Target, the UPF0102 protein DBY00_08450 from Bacteroidota, possibly a single domain of it: MTIDEKKIISPSYALGIEGEDMAADYLSSSGYVILERRFRIHSIEIDIIASKGKELVFVEVKTRSSDFFASPESAVNVKKQKRMILAADYYVRERGIDAEIRFDIVSVVRNRDTEHISHIKNAFPPFV

Starting binder, a 64-residue minibinder: MEGLSEETKREVEEDREEVKRIVEEYGVKDLAEFVRVLNEISDGMPSSKVRRLRRMAAIYFALQ

Predicted structure:
Amino acid sequence: MTIDEKKIISPSYALGIEGEDMAADYLSSSGYVILERRFRIHSIEIDIIASKGKELVFVEVKTRSSDFFASPESAVNVKKQKRMILAADYYVRERGIDAEIRFDIVSVVRNRDTEHISHIKNAFPPFV
Amino acid sequence: MEGLSEETKREVEEDREEVKRIVEEYGVKDLAEFVRVLNEISDGMPSSKVRRLRRMAAIYFALQ
């Protein structure tokens, strides 16, 4: 019997997974089709890839446990934006997808008493 | 490039070079100008190629 198959999930990691699940459910209930979760390419990870109509959306999920507003401007820095644009470009080329690309943030604030989801569309342009 | 086909690698390189040529030929200074120029010169170009060039231009100017 091997003990290395026993896994312990830290509270902060569990919060992140639960937040991503909530974001996916929110998007699905909003009419999006979830195409990928935790997609990895070229050492870049995209939390959720979804579609609605003619749009292909690459979503960053931000999970927080506090009611106090964290700085929304710290959501995705320019280096991360470049990496997400690159990952999106690779994704559509490999799959032969001809669609407009959009980058969104889903912000999840969750604690014992509060659950709030904000969907920020076009969080940064696909051209920058 | 993890998991990328050779065809995709060639297409990326070709599109990068085309973005560079457009920037140099038209004296493009930023992404907004690139999009405007591309709209003017893209007559007859497949929409998929126009989209690829816009994405590549975004990457190009982010590296500047």

The site centred on a helical stretch of the target from Lys82 to Glu94, bordered by strand residues Ile41, Glu100 and Ile101 and loop residues His42, Asp98, Pro126 and Phe127. The starting binder met Tyr90, Arg93 and Glu94 with its N-terminal loop and helix 1, touched Phe127 with helix 2, and laid helix 3 across the site from Asp98 to Lys82. All structures and outcomes here came from computational prediction, not measurement, and real binding may differ.

The first design, E11S, left predicted affinity about where it had been. Glu11, in binder helix 1, had packed against target Arg93 and formed a salt bridge with it. Serine replaced these with hydrogen bonds to the same arginine, one involving backbone. A negative charge therefore seemed dispensable here, perhaps because binder Asp15 also paired with Arg93. The starting sequence remained the current lead.

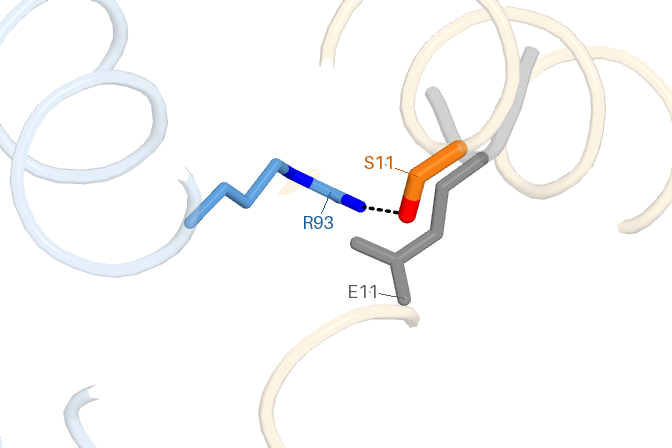
E11S beside target Arg93, with the old side chain in gray, the new one in orange and target residues in blue. In every panel, a dashed line is a polar contact in that particular model; the text goes by what most predictions agree on, which may be fewer bonds.

With L31I+A62Q, the predicted effect was neutral. In binder helix 2, Ile31 rested on target Phe127 just as leucine had. Near the end of helix 3, Ala62 had only grazed target Lys82, whereas Gln62 packed against it and made a backbone hydrogen bond. The added contact brought no net gain in this pairing, and neither mutation was kept.

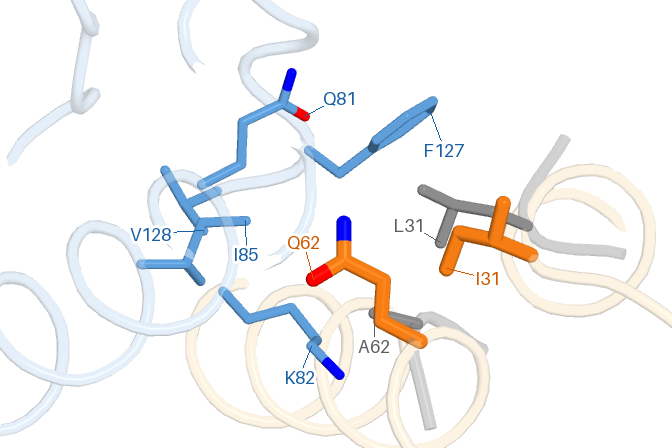
L31I+A62Q with target Gln81, Lys82, Ile85, Phe127 and Val128.

E11Y was predicted to bind far more weakly. The salt bridge from binder Glu11 to target Arg93 was given up, and the model could not place the mutant on the target with confidence. Since serine had been tolerated, loss of charge alone was an unlikely cause. More plausibly, the bulky ring did not fit beside Arg93. The mutation was dropped.

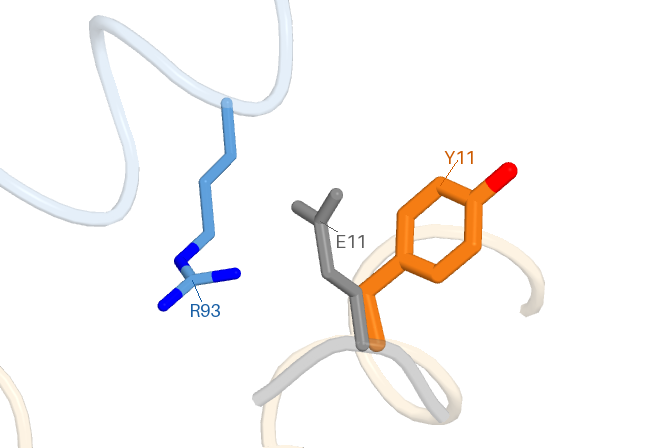
E11Y next to target Arg93.

Predicted affinity fell with M56D. Met56, in binder helix 3, had made only glancing contact with target Asp89 and Arg93, and the aspartate design yielded no reliable complex to inspect. A carboxylate close to Asp89 may have been repelled, or may have been costly to shield from water. The current lead was unchanged.

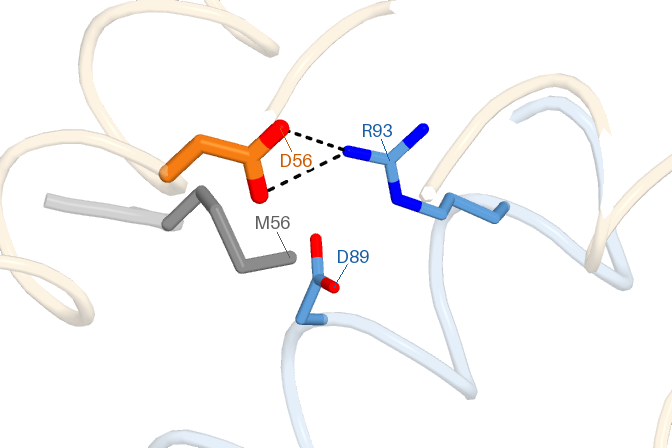
M56D near target Asp89 and Arg93.

M56S was predicted to bind more tightly. Where the binder's methionine had only brushed the target, the serine hydroxyl hydrogen-bonded to Arg93. Further along the helix, binder Ile59 gained packing on target Asp89 and Ala62 gained a backbone hydrogen bond to Lys82, while contacts from binder Ser47, Arg52 and Leu63 were lost. A small, uncharged polar group apparently suited this spot between opposite charges better than methionine or aspartate. This design became the current lead.

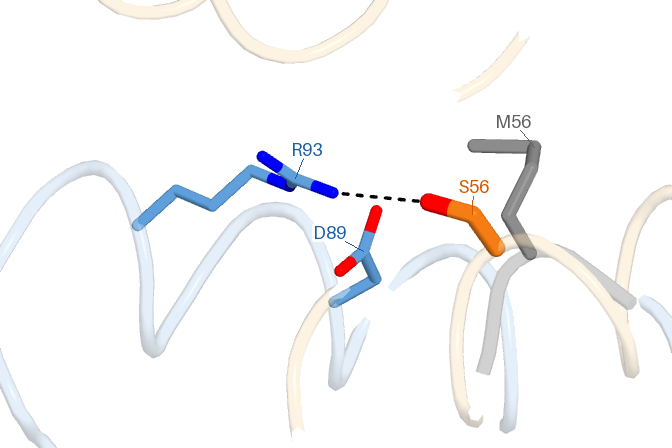
M56S with target Asp89 and Arg93.

S47A made no appreciable difference to predicted binding. In the current lead, Ser47 of binder helix 3 was only just within reach of target Asp98, and alanine had no consistent contact with the target. The hydroxyl appeared to contribute little, and the serine stayed.

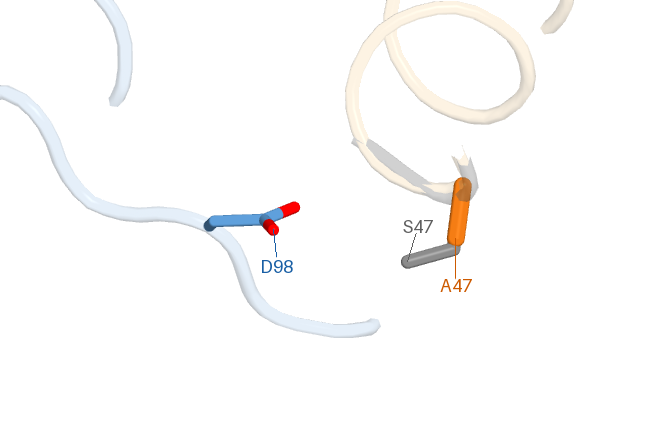
S47A near target Asp98.

The predicted effect of I59Q was negative. Ile59, in binder helix 3, had packed on target Leu86 and Asp89. Glutamine lay against Ile85 and Leu86 and hydrogen-bonded to Asp89, while binder Ala58 lost its packing on target Phe127 and Leu31 shifted from target Val128 to Pro126. The new hydrogen bond probably did not repay the cost of setting a polar amide on a hydrophobic patch. Isoleucine was retained.

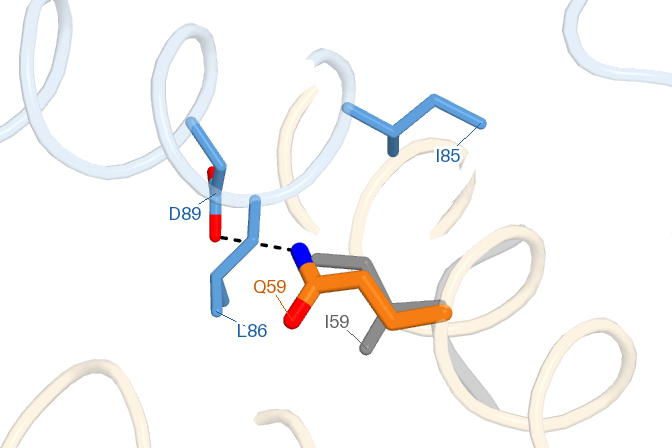
I59Q against target Ile85, Leu86 and Asp89.

R54Y was inferior to the current lead by the score. Arg54, in binder helix 3, had formed a salt bridge with target Glu100. Tyrosine packed on target Phe127 instead, and neighbouring binder Arg51 stopped packing against Glu100. The aromatic contact seemed a poor exchange for the charge pair, and it was not carried forward.

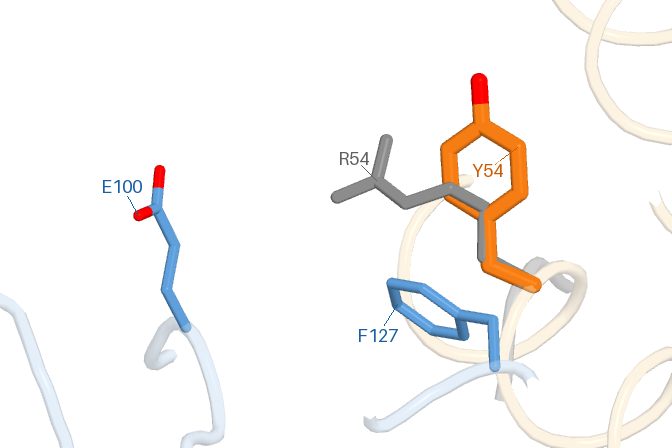
R54Y with target Glu100 and Phe127.

R54A+A58S was predicted to bind worse. Binder Ala54 could not bridge to target Glu100 and scarcely reached Phe127, and binder Arg51 also lost its salt bridge and packing with Glu100. A turn along the helix, Ser58 kept the alanine's contact with Phe127 and added a hydrogen bond to the backbone of target Val128. The two mutations could not be separated, although the result agreed with R54Y in suggesting that Glu100 needed positive partners. Both were discarded.

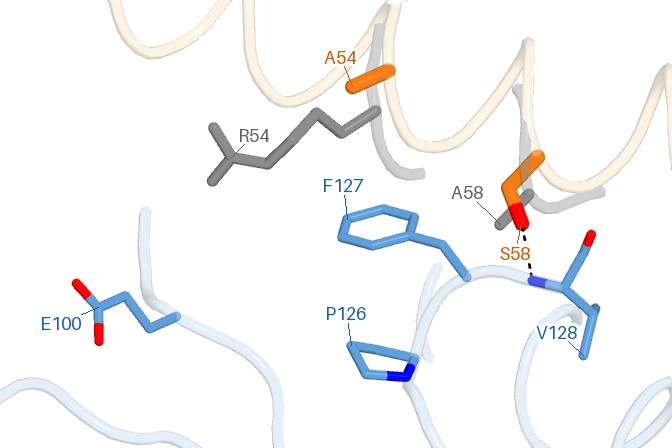
R54A+A58S with target Glu100, Pro126, Phe127 and Val128.

Predicted affinity rose with R55L. Arg55, in binder helix 3, had packed on target Asp89 and Ile101 and formed a salt bridge with Asp89, but its charge also sat close to that of target Arg93. Leucine kept the packing on Asp89 and reached Phe127, while binder Ala58 moved from target Phe127 to Pro126. Relief of charge repulsion, together with a nonpolar side chain in partly hydrophobic surroundings, likely outweighed the lost salt bridge. The design, carrying M56S+R55L, took over as the current lead.

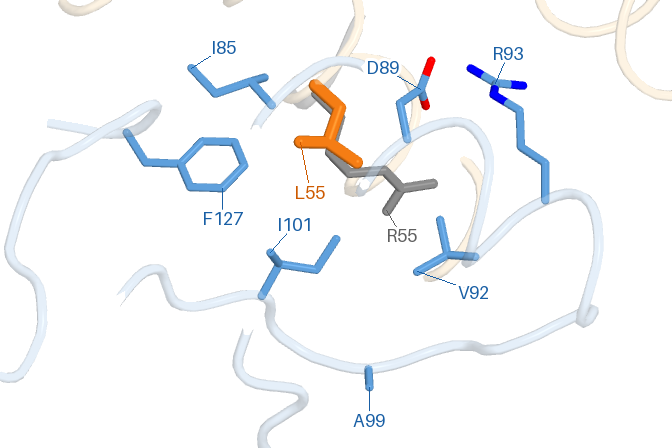
R55L among target Ile85, Asp89, Val92, Arg93, Ala99, Ile101 and Phe127.

For R16Y, the predicted effect was strongly negative. Arg16, in binder helix 1, had made no persistent contact with the target, yet the tyrosine design had no trustworthy bound position. The contacts did not explain this, though the ring might have disturbed the binder's own helix packing. Arginine stayed.

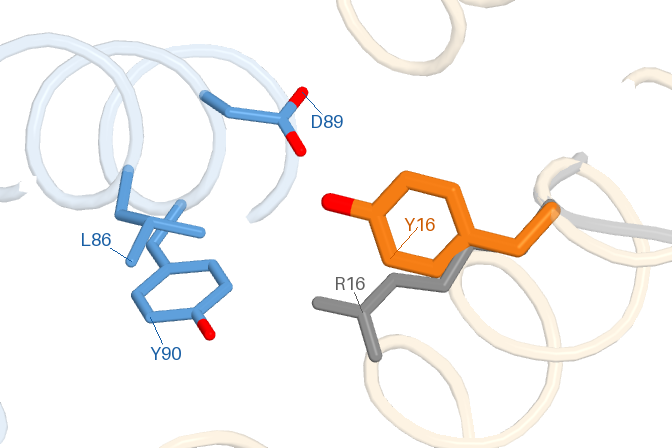
R16Y near target Leu86, Asp89 and Tyr90.

E2R+R52A was predicted to bind much worse. Glu2, in the binder's N-terminal loop, had shared a backbone-to-backbone hydrogen bond with target His42. Arg52, in helix 3, had packed on target Arg93 despite their like charges. No dependable complex emerged for the mutant. Reversing the charge near target Arg40 could have hurt, as could removing the Arg52 packing, but neither mutation was tried alone. Neither was kept.

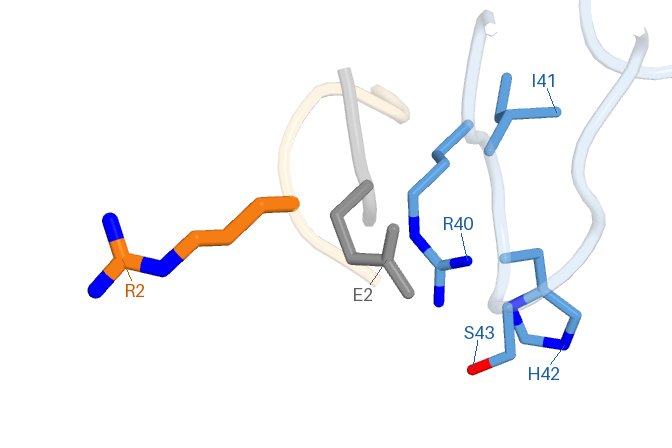
E2R, with the variant laid onto the earlier design's pose, beside target Arg40, Ile41, His42 and Ser43.

I59V was superior by the score. Valine preserved the binder isoleucine's packing on target Leu86 and Asp89 and also contacted Ile85. Elsewhere, binder Asp15 gained packing on target Arg93, and Ser47 lost a hydrogen bond to Asp98. Glutamine had reached Ile85 too and had fared worse, so the benefit probably came from a compact, nonpolar side chain that let helix 3 sit well on this patch. I59V joined M56S+R55L in the current lead.

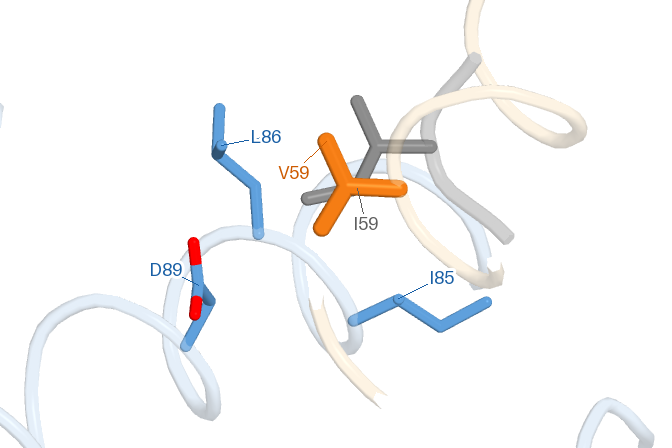
I59V against target Ile85, Leu86 and Asp89.

Predicted affinity held steady with A62S. Both alanine and serine at this binder position packed on target Lys82 and made a backbone hydrogen bond with it, so the hydroxyl added nothing evident. A distant salt bridge between binder Glu2 and target Arg40 disappeared without apparent cost. Alanine was retained.

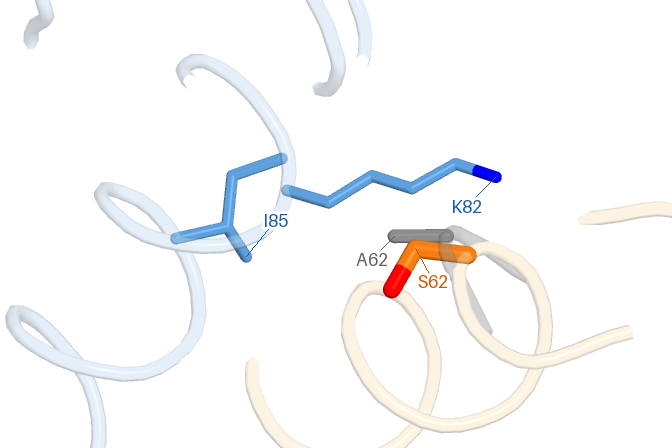
A62S with target Lys82 and Ile85.

L55R, which restored the original residue, was predicted to bind much more weakly than the current lead. Binder Leu55 had by then been packing on target Asp89, Ile101 and Phe127. Arginine recovered the salt bridge with Asp89 and touched Val92, but lost Phe127 and again brought a positive charge close to Arg93. Binder Glu2 also lost its links to target Arg40 and His42, and Asp15 its packing on Arg93. The reversal supported the earlier inference that a hydrophobic residue suited this position better, and leucine stayed.

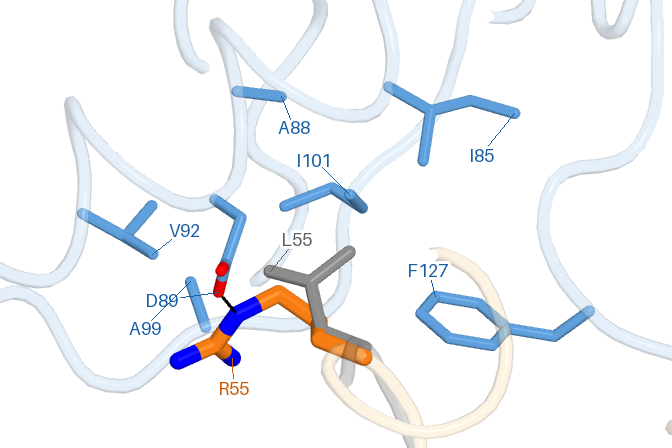
L55R among target Ile85, Ala88, Asp89, Val92, Ala99, Ile101 and Phe127.

The predicted effect of E11S+L63F was positive. Binder Ser11 again traded the salt bridge with target Arg93 for hydrogen bonds. At the end of helix 3, Leu63 had lacked any stable target contact in the current lead, whereas phenylalanine packed on target Lys82 and Leu86. An aromatic ring can cover both a leucine and the aliphatic stem of a lysine. E11S alone had been neutral, which pointed to Phe63 as the likelier source of the gain, although that comparison came from the starting sequence and L63F was never tried alone. Both mutations entered the current lead.

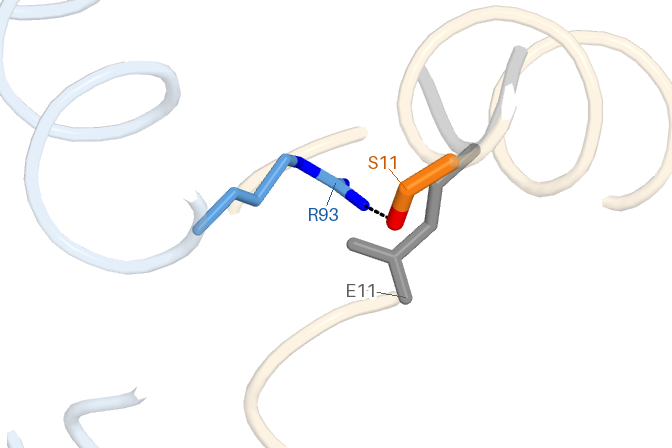
E11S beside target Arg93 in the E11S+L63F design.

The best design overall carried E11S+R55L+M56S+I59V+L63F. It was predicted to bind far more tightly than the starting binder, with a confidently modelled interface.

Its sequence: MEGLSEETKRSVEEDREEVKRIVEEYGVKDLAEFVRVLNEISDGMPSSKVRRLRLSAAVYFAFQ

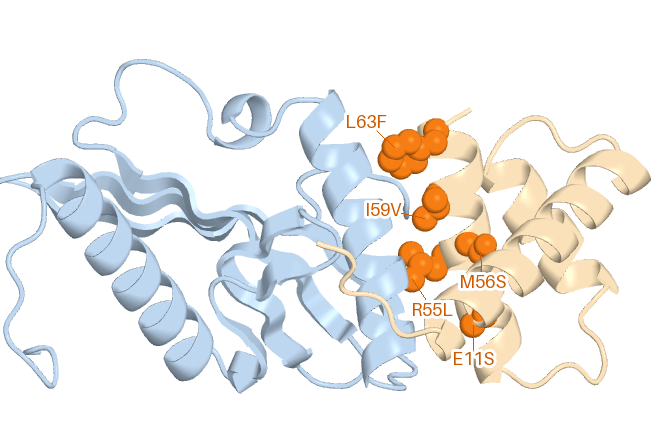
The whole final complex, with the target in pale blue, the binder in pale orange and the side chains that differ from the start as orange spheres.

The predictions favored a binder whose helix 3 was nonpolar over the target's hydrophobic surface and positive at its acidic edge. That meant leucine at binder position 55 against target Asp89 and Phe127, compact valine at 59 on Ile85 and Leu86, and probably phenylalanine at 63 over Lys82 and Leu86. At the acidic edge, binder Arg51 paired with target Asp98 and Glu100, and Arg54 with Glu100. Serine was preferred at 56, although its hydrogen bond to Arg93 was not evident in the final complex.

On the other side, binder Ser11, Val12 and Asp15 surrounded target Arg93, with either serine or glutamate acceptable at 11. Binder Ser5 and Thr8 hydrogen-bonded to target Glu94, and Leu4 packed on Ile41 and Tyr90, but of these residues only position 11 was varied. Positions 31, 47 and 62 tolerated the substitutions tried. The predictions disfavored tyrosine at 11 or 16, arginine at 55, aspartate at 56, glutamine at 59, replacement of Arg54, and the E2R+R52A pair.